# Designing a nanobody against a DUF2442 protein

The target is a DUF2442 domain-containing protein from Selenomonas.

Target sequence: MLSIKINKVIPMDDMKLLVFFENGSVKQFDVGALSKDCPEFEVLRDPAIFQCVEVEPGGYGIAWNDELDCSEGELWENSIDISSK

Starting nanobody, numbered sequentially along the chain: QWQLVESGGGLVQAGGSLRLSCTASGFIDNIVFMGWYRQTAGNEREWVAFIFPGGGALYADSVKGRFTISRDNAKNTVYLQMNSLKPEDTAVYYCATFSYRDDDAHRYWGQGTPVTVSS

Predicted complex (target, then binder):
């Protein structure tokens, strides 16, 4: 399975993330949109929880806590490339 | 508002060094991170390095150990120190900033500074 590891994640306003992949891609992920289809993510509306996001060891995903995570594959497929100009 | 101006490019022999500068003119806010890309003829722009406000940096594998990105917040300037240059580093180098506005992240490019590494 092709996998592109995550180097860094930055939580932004409005339940959005910037995700930095090892190939240099930078993508924006909308957790707010995800939570509409996945009620277990509604807890992330609390900024104190949302801000705790970290890249998992090895770069294979991100996690907010032991119960909420997102794989690098999901982030790659469901994030929007940042582009302008 | 603001614009990015790159400088420091030129011709250098293999094994040599160059230092690129990128100065943001005007008032800079909402910048999440800054970085450098490079482009060779006929290819897509390739990521080189990012630097974050806290001072952390990320590098492409092809430049790790040879290039160093740094930032001078007082001058609104990002630097790319390029050591042990190889002919393969020949490219137009572009500064980029990423800002967060209106619930979206946006990437802005400089005009580019050419670097030629001769053997």
């Amino acid at each position: 399975m092709l996998s592109i590891k995550i180097n860094k994640v930055i939580p932004m306003d409005d339940m959005k993330l910037l995700v930095f992949f090892e190939n240099g891609s930078v993508k924006q992920f909308d957790v707010g949109a995800l939570s509409k289809d996945c009620p277990e993510f509604e807890v992330l509306r609390d900024p104190a929880i949302f801000q705790c996001v970290e890249v998992e060891p090895g770069g294979y995903g991100i996690a907010w806590n032991d119960e909420l995570d997102c794989s690098e594959g999901e982030l790659w497929e469901n994030s929007i490339d940042i582009s302008s100009k | 508002q603001w614009q990015l101006v790159e400088s420091g490019g030129g011709l250098v022999q293999a094994g040599g060094s160059l230092r690129l500068s990128c100065t943001a003119s005007g008032f800079i806010d909402n910048i999440v991170f800054m970085g450098w890309y490079r482009q060779t003829a006929g290819n897509e722009r390739e990521w080189v390095a990012f630097i974050f406000p806290g001072g952390g940096a990320l590098y492409a594998d092809s430049v790790k150990g040879r290039f160093t990105i740094s930032r001078d917040n007082a001058k609104n300037t990002v630097y790319l120190q390029m050591n042990s240059l190889k002919p393969e580093d020949t490219a137009v180098y572009y500064c980029a900033t990423f800002s967060y506005r209106d619930d979206d992240a946006h990437r802005y490019w400089g005009q580019g500074t050419p670097v030629t590494v001769s053997s």

Every structure and binding outcome here is a computed prediction, and none comes from a measurement.

## 1. L58M

Assuming the binder acquires L58M, the complex is predicted to be about as stable as before. In CDR2, leucine rests against target N7 and K8, while the more flexible methionine keeps only N7. A few contacts shift elsewhere with little net effect, and the starting design stays.

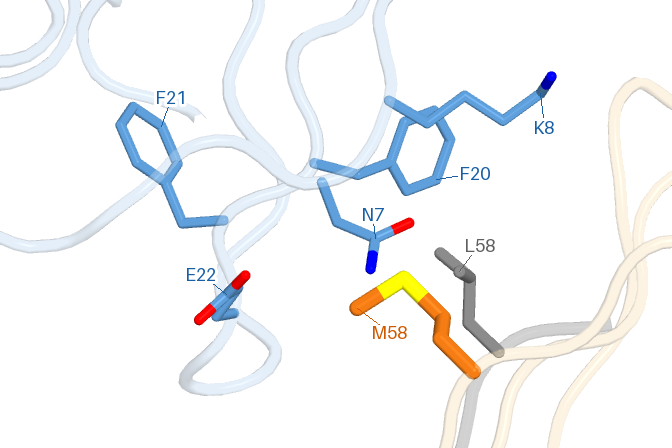
L58M near target N7 and K8, with the old side chain in gray, the new one in orange and target residues in blue. In every panel, a dashed line is a polar contact in that particular model; the text goes by what most predictions agree on, which may be fewer bonds.

## 2. F50Y + D104N

According to the model, F50Y + D104N likely has little effect on binding. Tyrosine preserves the CDR2 ring's contacts with target F20 and V26 and adds a hydrogen bond to the backbone of target G24. In CDR3, asparagine loses aspartate's hydrogen bond to target Q28. The changes may offset each other, and neither is kept.

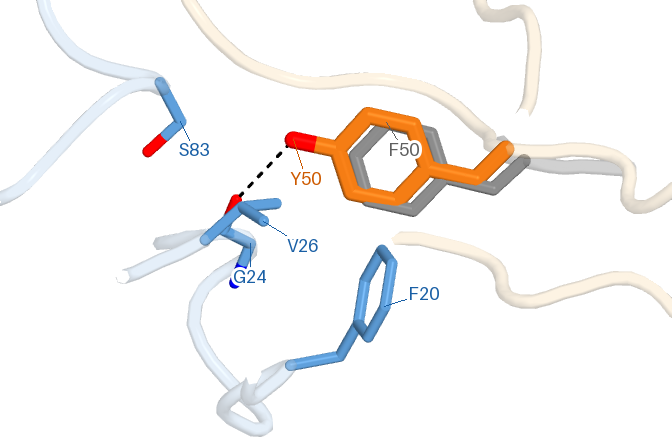
F50Y beside target F20, G24 and V26.

## 3. F33Y + Y100I

F33Y + Y100I renders the nanobody a far weaker binder in the prediction. Originally, F33 in CDR1 lies against target F20 and V26, while Y100 in CDR3 covers target M12 and D13 and hydrogen-bonds to the D13 backbone. The variant cannot be placed reliably on the target, so contacts cannot tell us which substitution is responsible. Both are dropped.

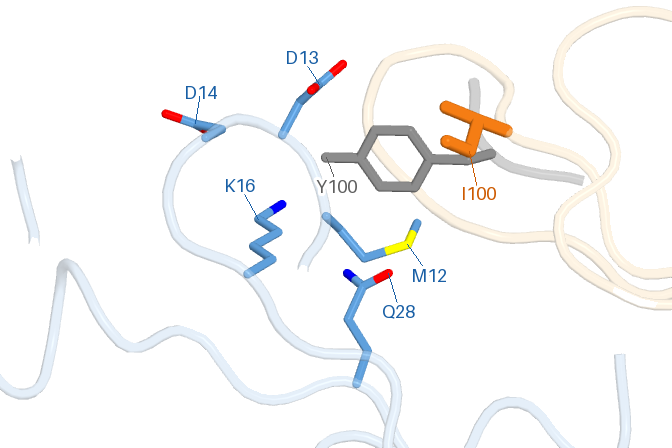
Y100I near target M12, D13 and K16.

## 4. L58V + Y100V

With the starting design still the baseline, L58V + Y100V sharply lowers predicted affinity. Again, no dependable binding arrangement emerges. Short, branched valine may be unable to cover target M12 and D13 as the binder's Y100 does, though shortening L58 could also contribute. The pair is discarded.

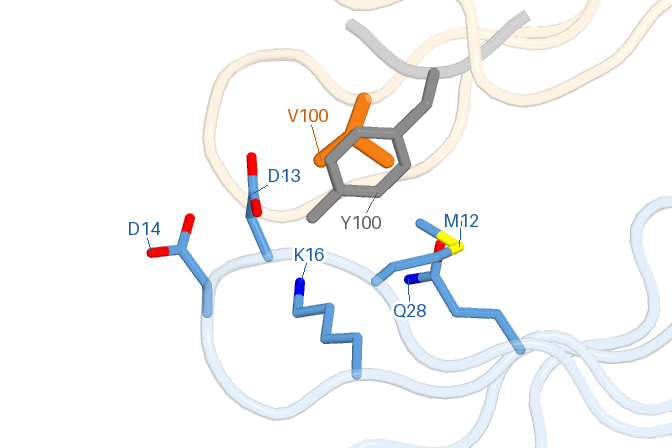
Y100V near target M12, D13 and D14.

## 5. Y100W

Introduce Y100W and you get an improvement in predicted binding. Tryptophan gives up tyrosine's contact and hydrogen bond with target D13, but keeps target M12 and reaches K16, L18 and Q28. Its larger ring system probably suits this broad patch, where even lysine offers a hydrocarbon stem to lean on. This becomes the best design so far.

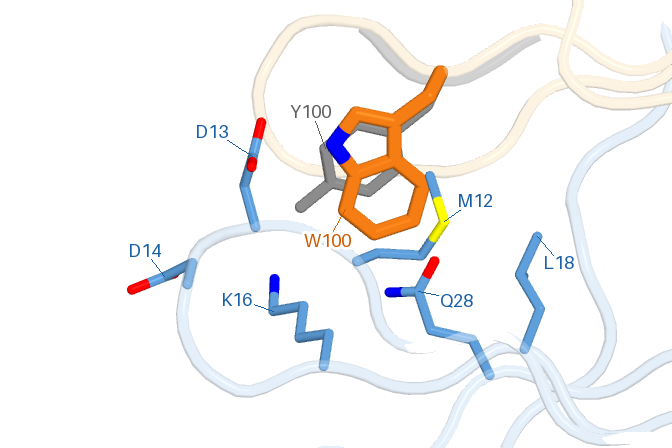
Y100W among target M12, K16, L18 and Q28.

## 6. F33M + W100F + R107M

Per the model, binding after F33M + W100F + R107M moves downward from the best design so far. Binder M33 keeps target F20 but loses V26, and the smaller ring at 100 no longer reaches target L18 or Q28. Binder R107 by now hydrogen-bonds to target S83 and S84, whereas methionine only grazes that stretch. Any of these losses could matter, and none of the substitutions is kept.

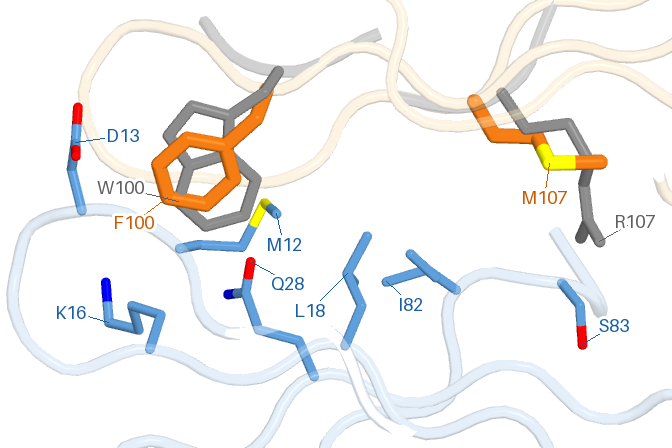
W100F and R107M with target M12, K16, I82 and S83.

## 7. I28T + D103F

If the binder acquires I28T + D103F, the complex is expected to be more stable. Binder D103 sits close to the target's negatively charged D13 and D14. Phenylalanine removes that like-charge pairing, lies against both residues and adds a backbone hydrogen bond to target Q28. Binder W100 also gains a hydrogen bond to target D13.

Binder position 28 makes no consistent target contact in either form, so D103F is the likelier cause, although it is not tested alone. Both substitutions carry forward.

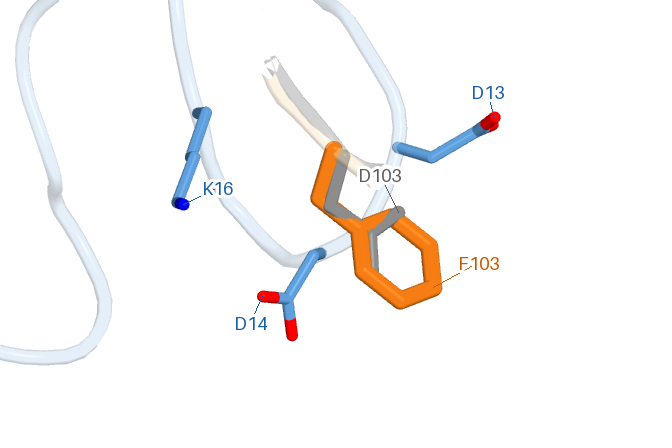
D103F beside target D13, D14 and K16.

## 8. D104Q + A105H + R107L

The model suggests that D104Q + A105H + R107L likely diminishes binding. Binder position 104 loses its hydrogen bond to target Q28, though H105 makes one. Leucine at 107 trades arginine's hydrogen bonds with target S83, S84 and K85 for a backbone bond to I82 and some packing. This altered hold on the target's tail may be the cost, and the set is dropped.

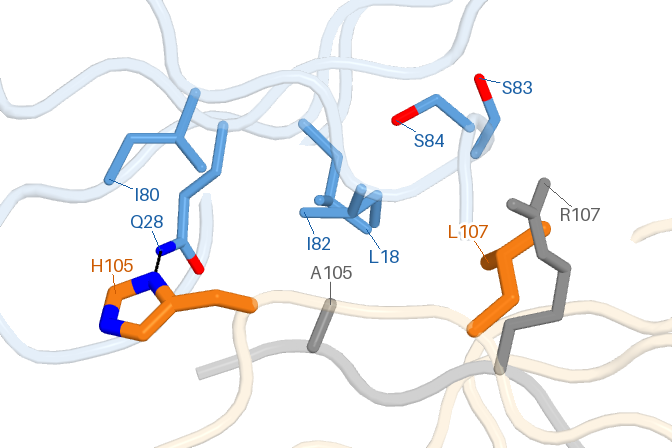
R107L and A105H near target Q28, I80, I82 and S83.

## 9. R107M

R107M alone makes the nanobody a weaker predicted binder. Arginine pairs backbone to backbone with target S83 and K85 and hydrogen-bonds to S84, while methionine merely brushes target I82. Methionine has the same backbone groups, so the arginine side chain probably helps position the chains for pairing. Arginine stays.

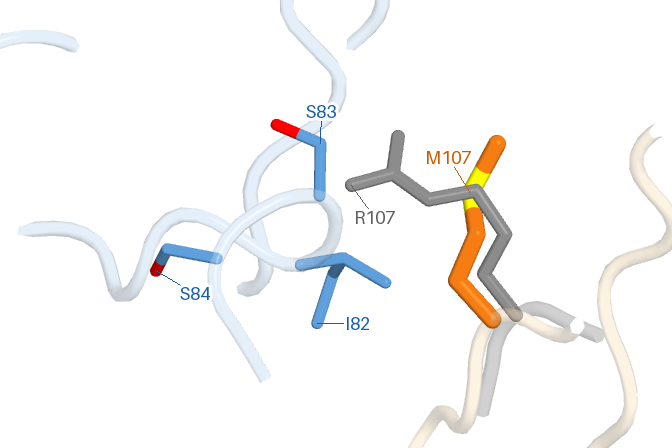
R107M beside target I82, S83 and S84.

## 10. F50V + Y108F

Against the best design so far, F50V + Y108F greatly lowers computed affinity. Valine still touches target F20 but falls short of V26, while either ring at binder position 108 contacts target K85. Lost hydrophobic coverage at 50 is a plausible cause, but the missing hydroxyl at 108 cannot be excluded. Neither substitution is kept.

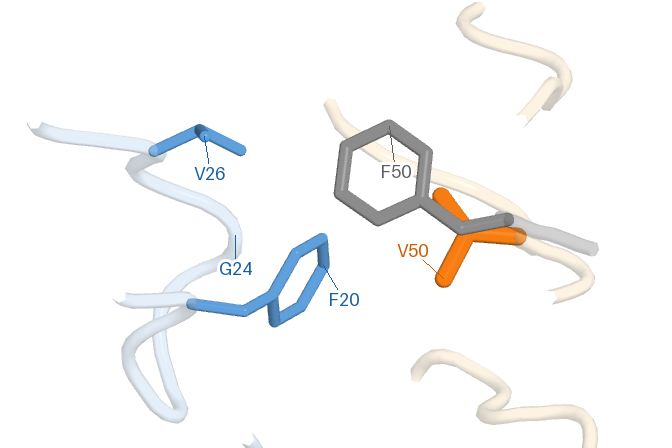
F50V facing target F20, G24 and V26.

## 11. W100K

Introduce W100K and the result is a steep decline in modelled binding. Lysine keeps target M12 and forms a salt bridge with D13, but loses target K16 and Q28. Binder F103 also loses its backbone hydrogen bond to target K16. A charge pair apparently cannot replace the broad ring, so tryptophan remains.

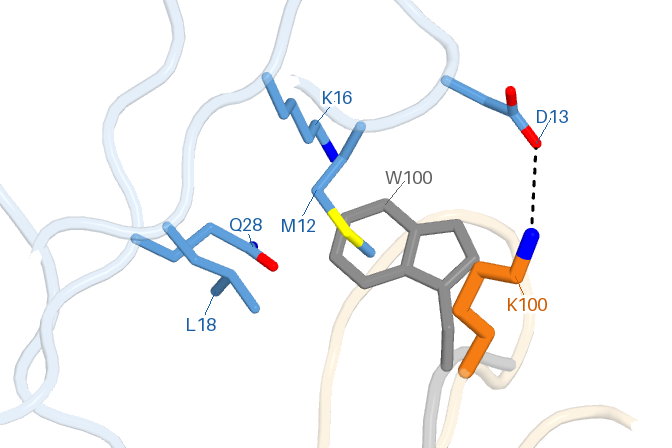
W100K among target M12, D13, K16 and Q28.

## 12. F33Y + W100Y

In the model, binding after F33Y + W100Y falls far below the best design so far. No trustworthy placement emerges, leaving no new contacts to compare. The starting design docks with Y100, and both designs containing F33Y fail to settle, so the added hydroxyl may fit poorly against hydrophobic target F20 and V26. F33Y is not tested alone, and the pair is dropped.

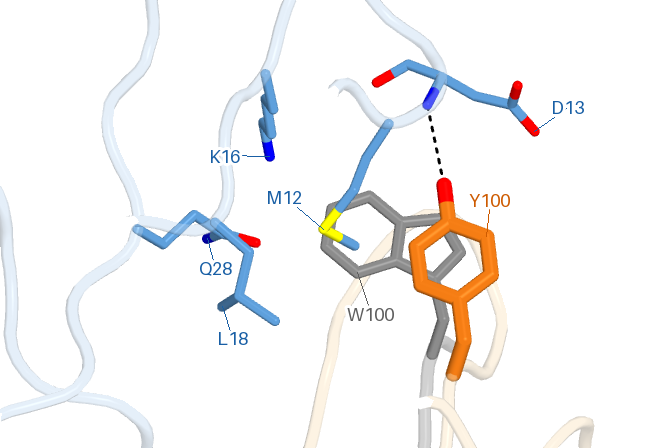
W100Y near target M12, D13 and K16.

## 13. F103K + R107T

Should the binder acquire F103K + R107T, the complex is predicted to be less stable. Lysine might seem suited to acidic target D13 and D14, yet it forms no salt bridge and loses the D13 contact. Threonine replaces arginine's bonds along the target's tail with a hydrogen bond to the backbone of target I82. Either change could explain the decline, and both are discarded.

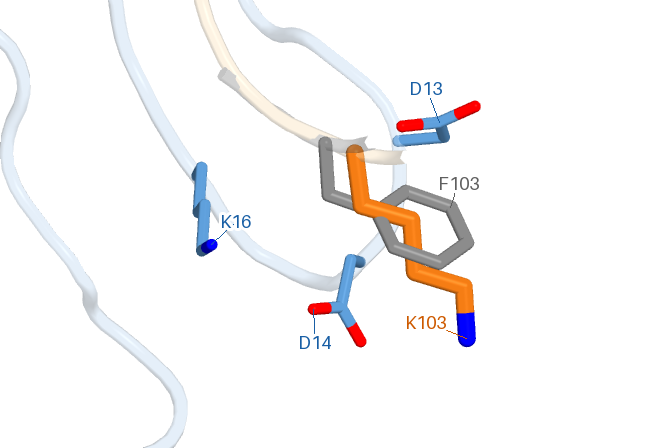
F103K beside target D13, D14 and K16.

## 14. N30R + V32I + G56D

From what the model says, N30R + V32I + G56D likely enhances binding. In CDR1, R30 only skims target M12, while isoleucine's extra carbon lets position 32 touch target L18 as well as M12. In CDR2, aspartate gives a previously unengaged position a salt bridge with target K8.

The added packing and charge pairing may both help, even as binder R107 loses its bond to target S84. All three substitutions carry forward.

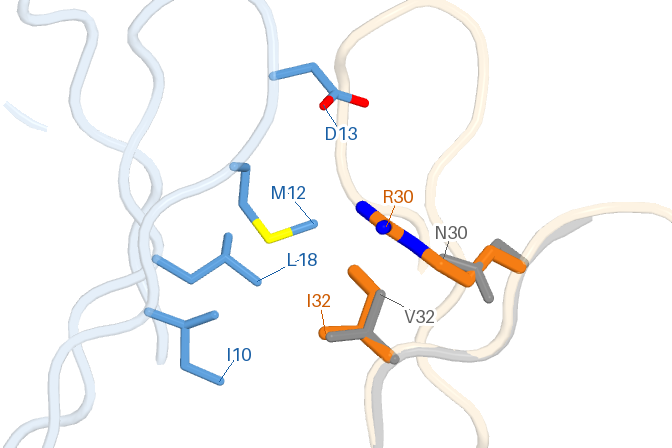
V32I and N30R near target I10, M12 and L18.

## 15. D104E + H106T

D104E + H106T renders the nanobody a stronger predicted binder. Glutamate loses the hydrogen bond to target Q28, but threonine settles against target K85, where histidine had only glancing contact with I82 and S83. Binder R107 regains its bond to target S84, and framework W109 pairs its backbone with that of target K85. A better fit along the tail may outweigh the losses, and both substitutions are kept.

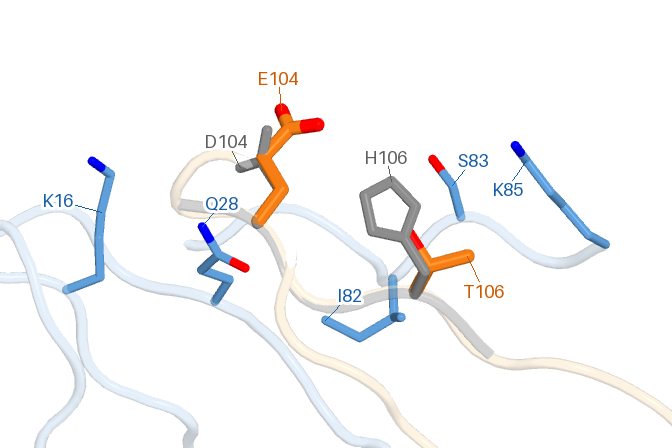
H106T and D104E with target Q28, I82, S83 and K85.

## 16. P53G + L58M + R107M

Taking the best design so far as the baseline, P53G + L58M + R107M lowers predicted affinity by a wide margin. Binder M58 loses target K8, and M107 touches target S83 without arginine's hydrogen bonds. Position 53 has no lasting target contact either way, though glycine could loosen CDR2. R107M was unfavorable alone and L58M roughly neutral, so arginine's loss probably explains part of the drop. None is kept.

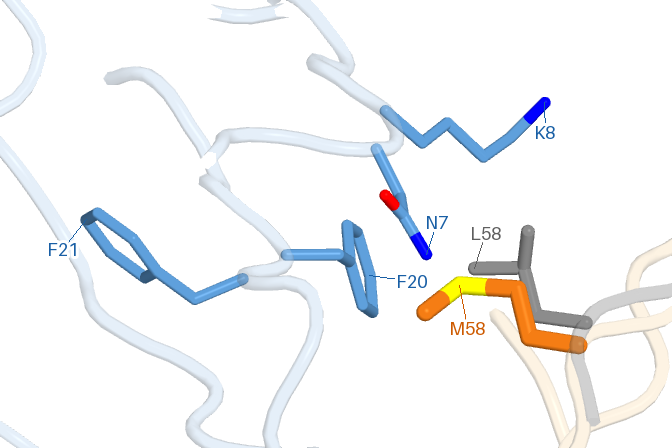
L58M near target N7, K8 and F20.

## What this target wants from a binder

The best overall is design 15, carrying I28T + N30R + V32I + G56D + Y100W + D103F + D104E + H106T. It is predicted to bind far better than the start, with a confidently modelled interface.

Final sequence: QWQLVESGGGLVQAGGSLRLSCTASGFTDRIIFMGWYRQTAGNEREWVAFIFPGGDALYADSVKGRFTISRDNAKNTVYLQMNSLKPEDTAVYYCATFSWRDFEATRYWGQGTPVTVSS

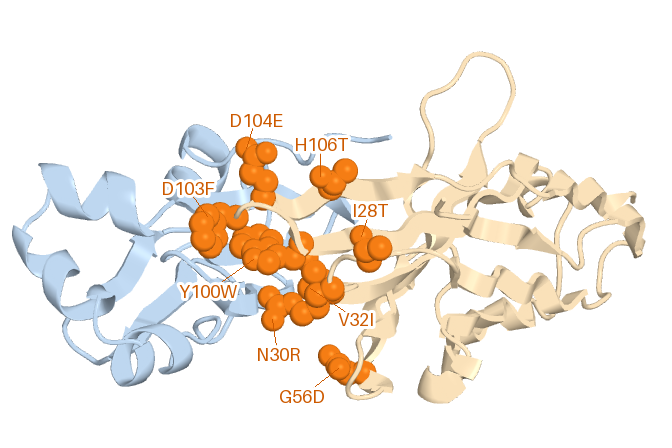
The final complex, with the target in pale blue, the binder in pale orange and side chains that differ from the start as orange spheres.

The predictions favor broad hydrophobic coverage of the target's strands. Phenylalanines at binder positions 33, 50 and 52 surround target F20, flanked by W47 and L58, while I32 reaches target M12 and L18. The clearest gain comes from tryptophan at 100, which spans target M12, D13, K16 and Q28.

Around that core, they favor an uncharged aromatic residue at 103 beside target D13 and D14, and an acidic residue at 56 facing target K8, although both arrived with other substitutions. Along the target's tail, they favor arginine at 107, with binder T106, Y108 and W109 engaging target K85.

The modelled results argue against replacing W100 or R107 and, less directly, against tyrosine at 33, a small side chain at 50 or a charge at 103. Above all, they discourage trading a well-fitting ring for a lone salt bridge.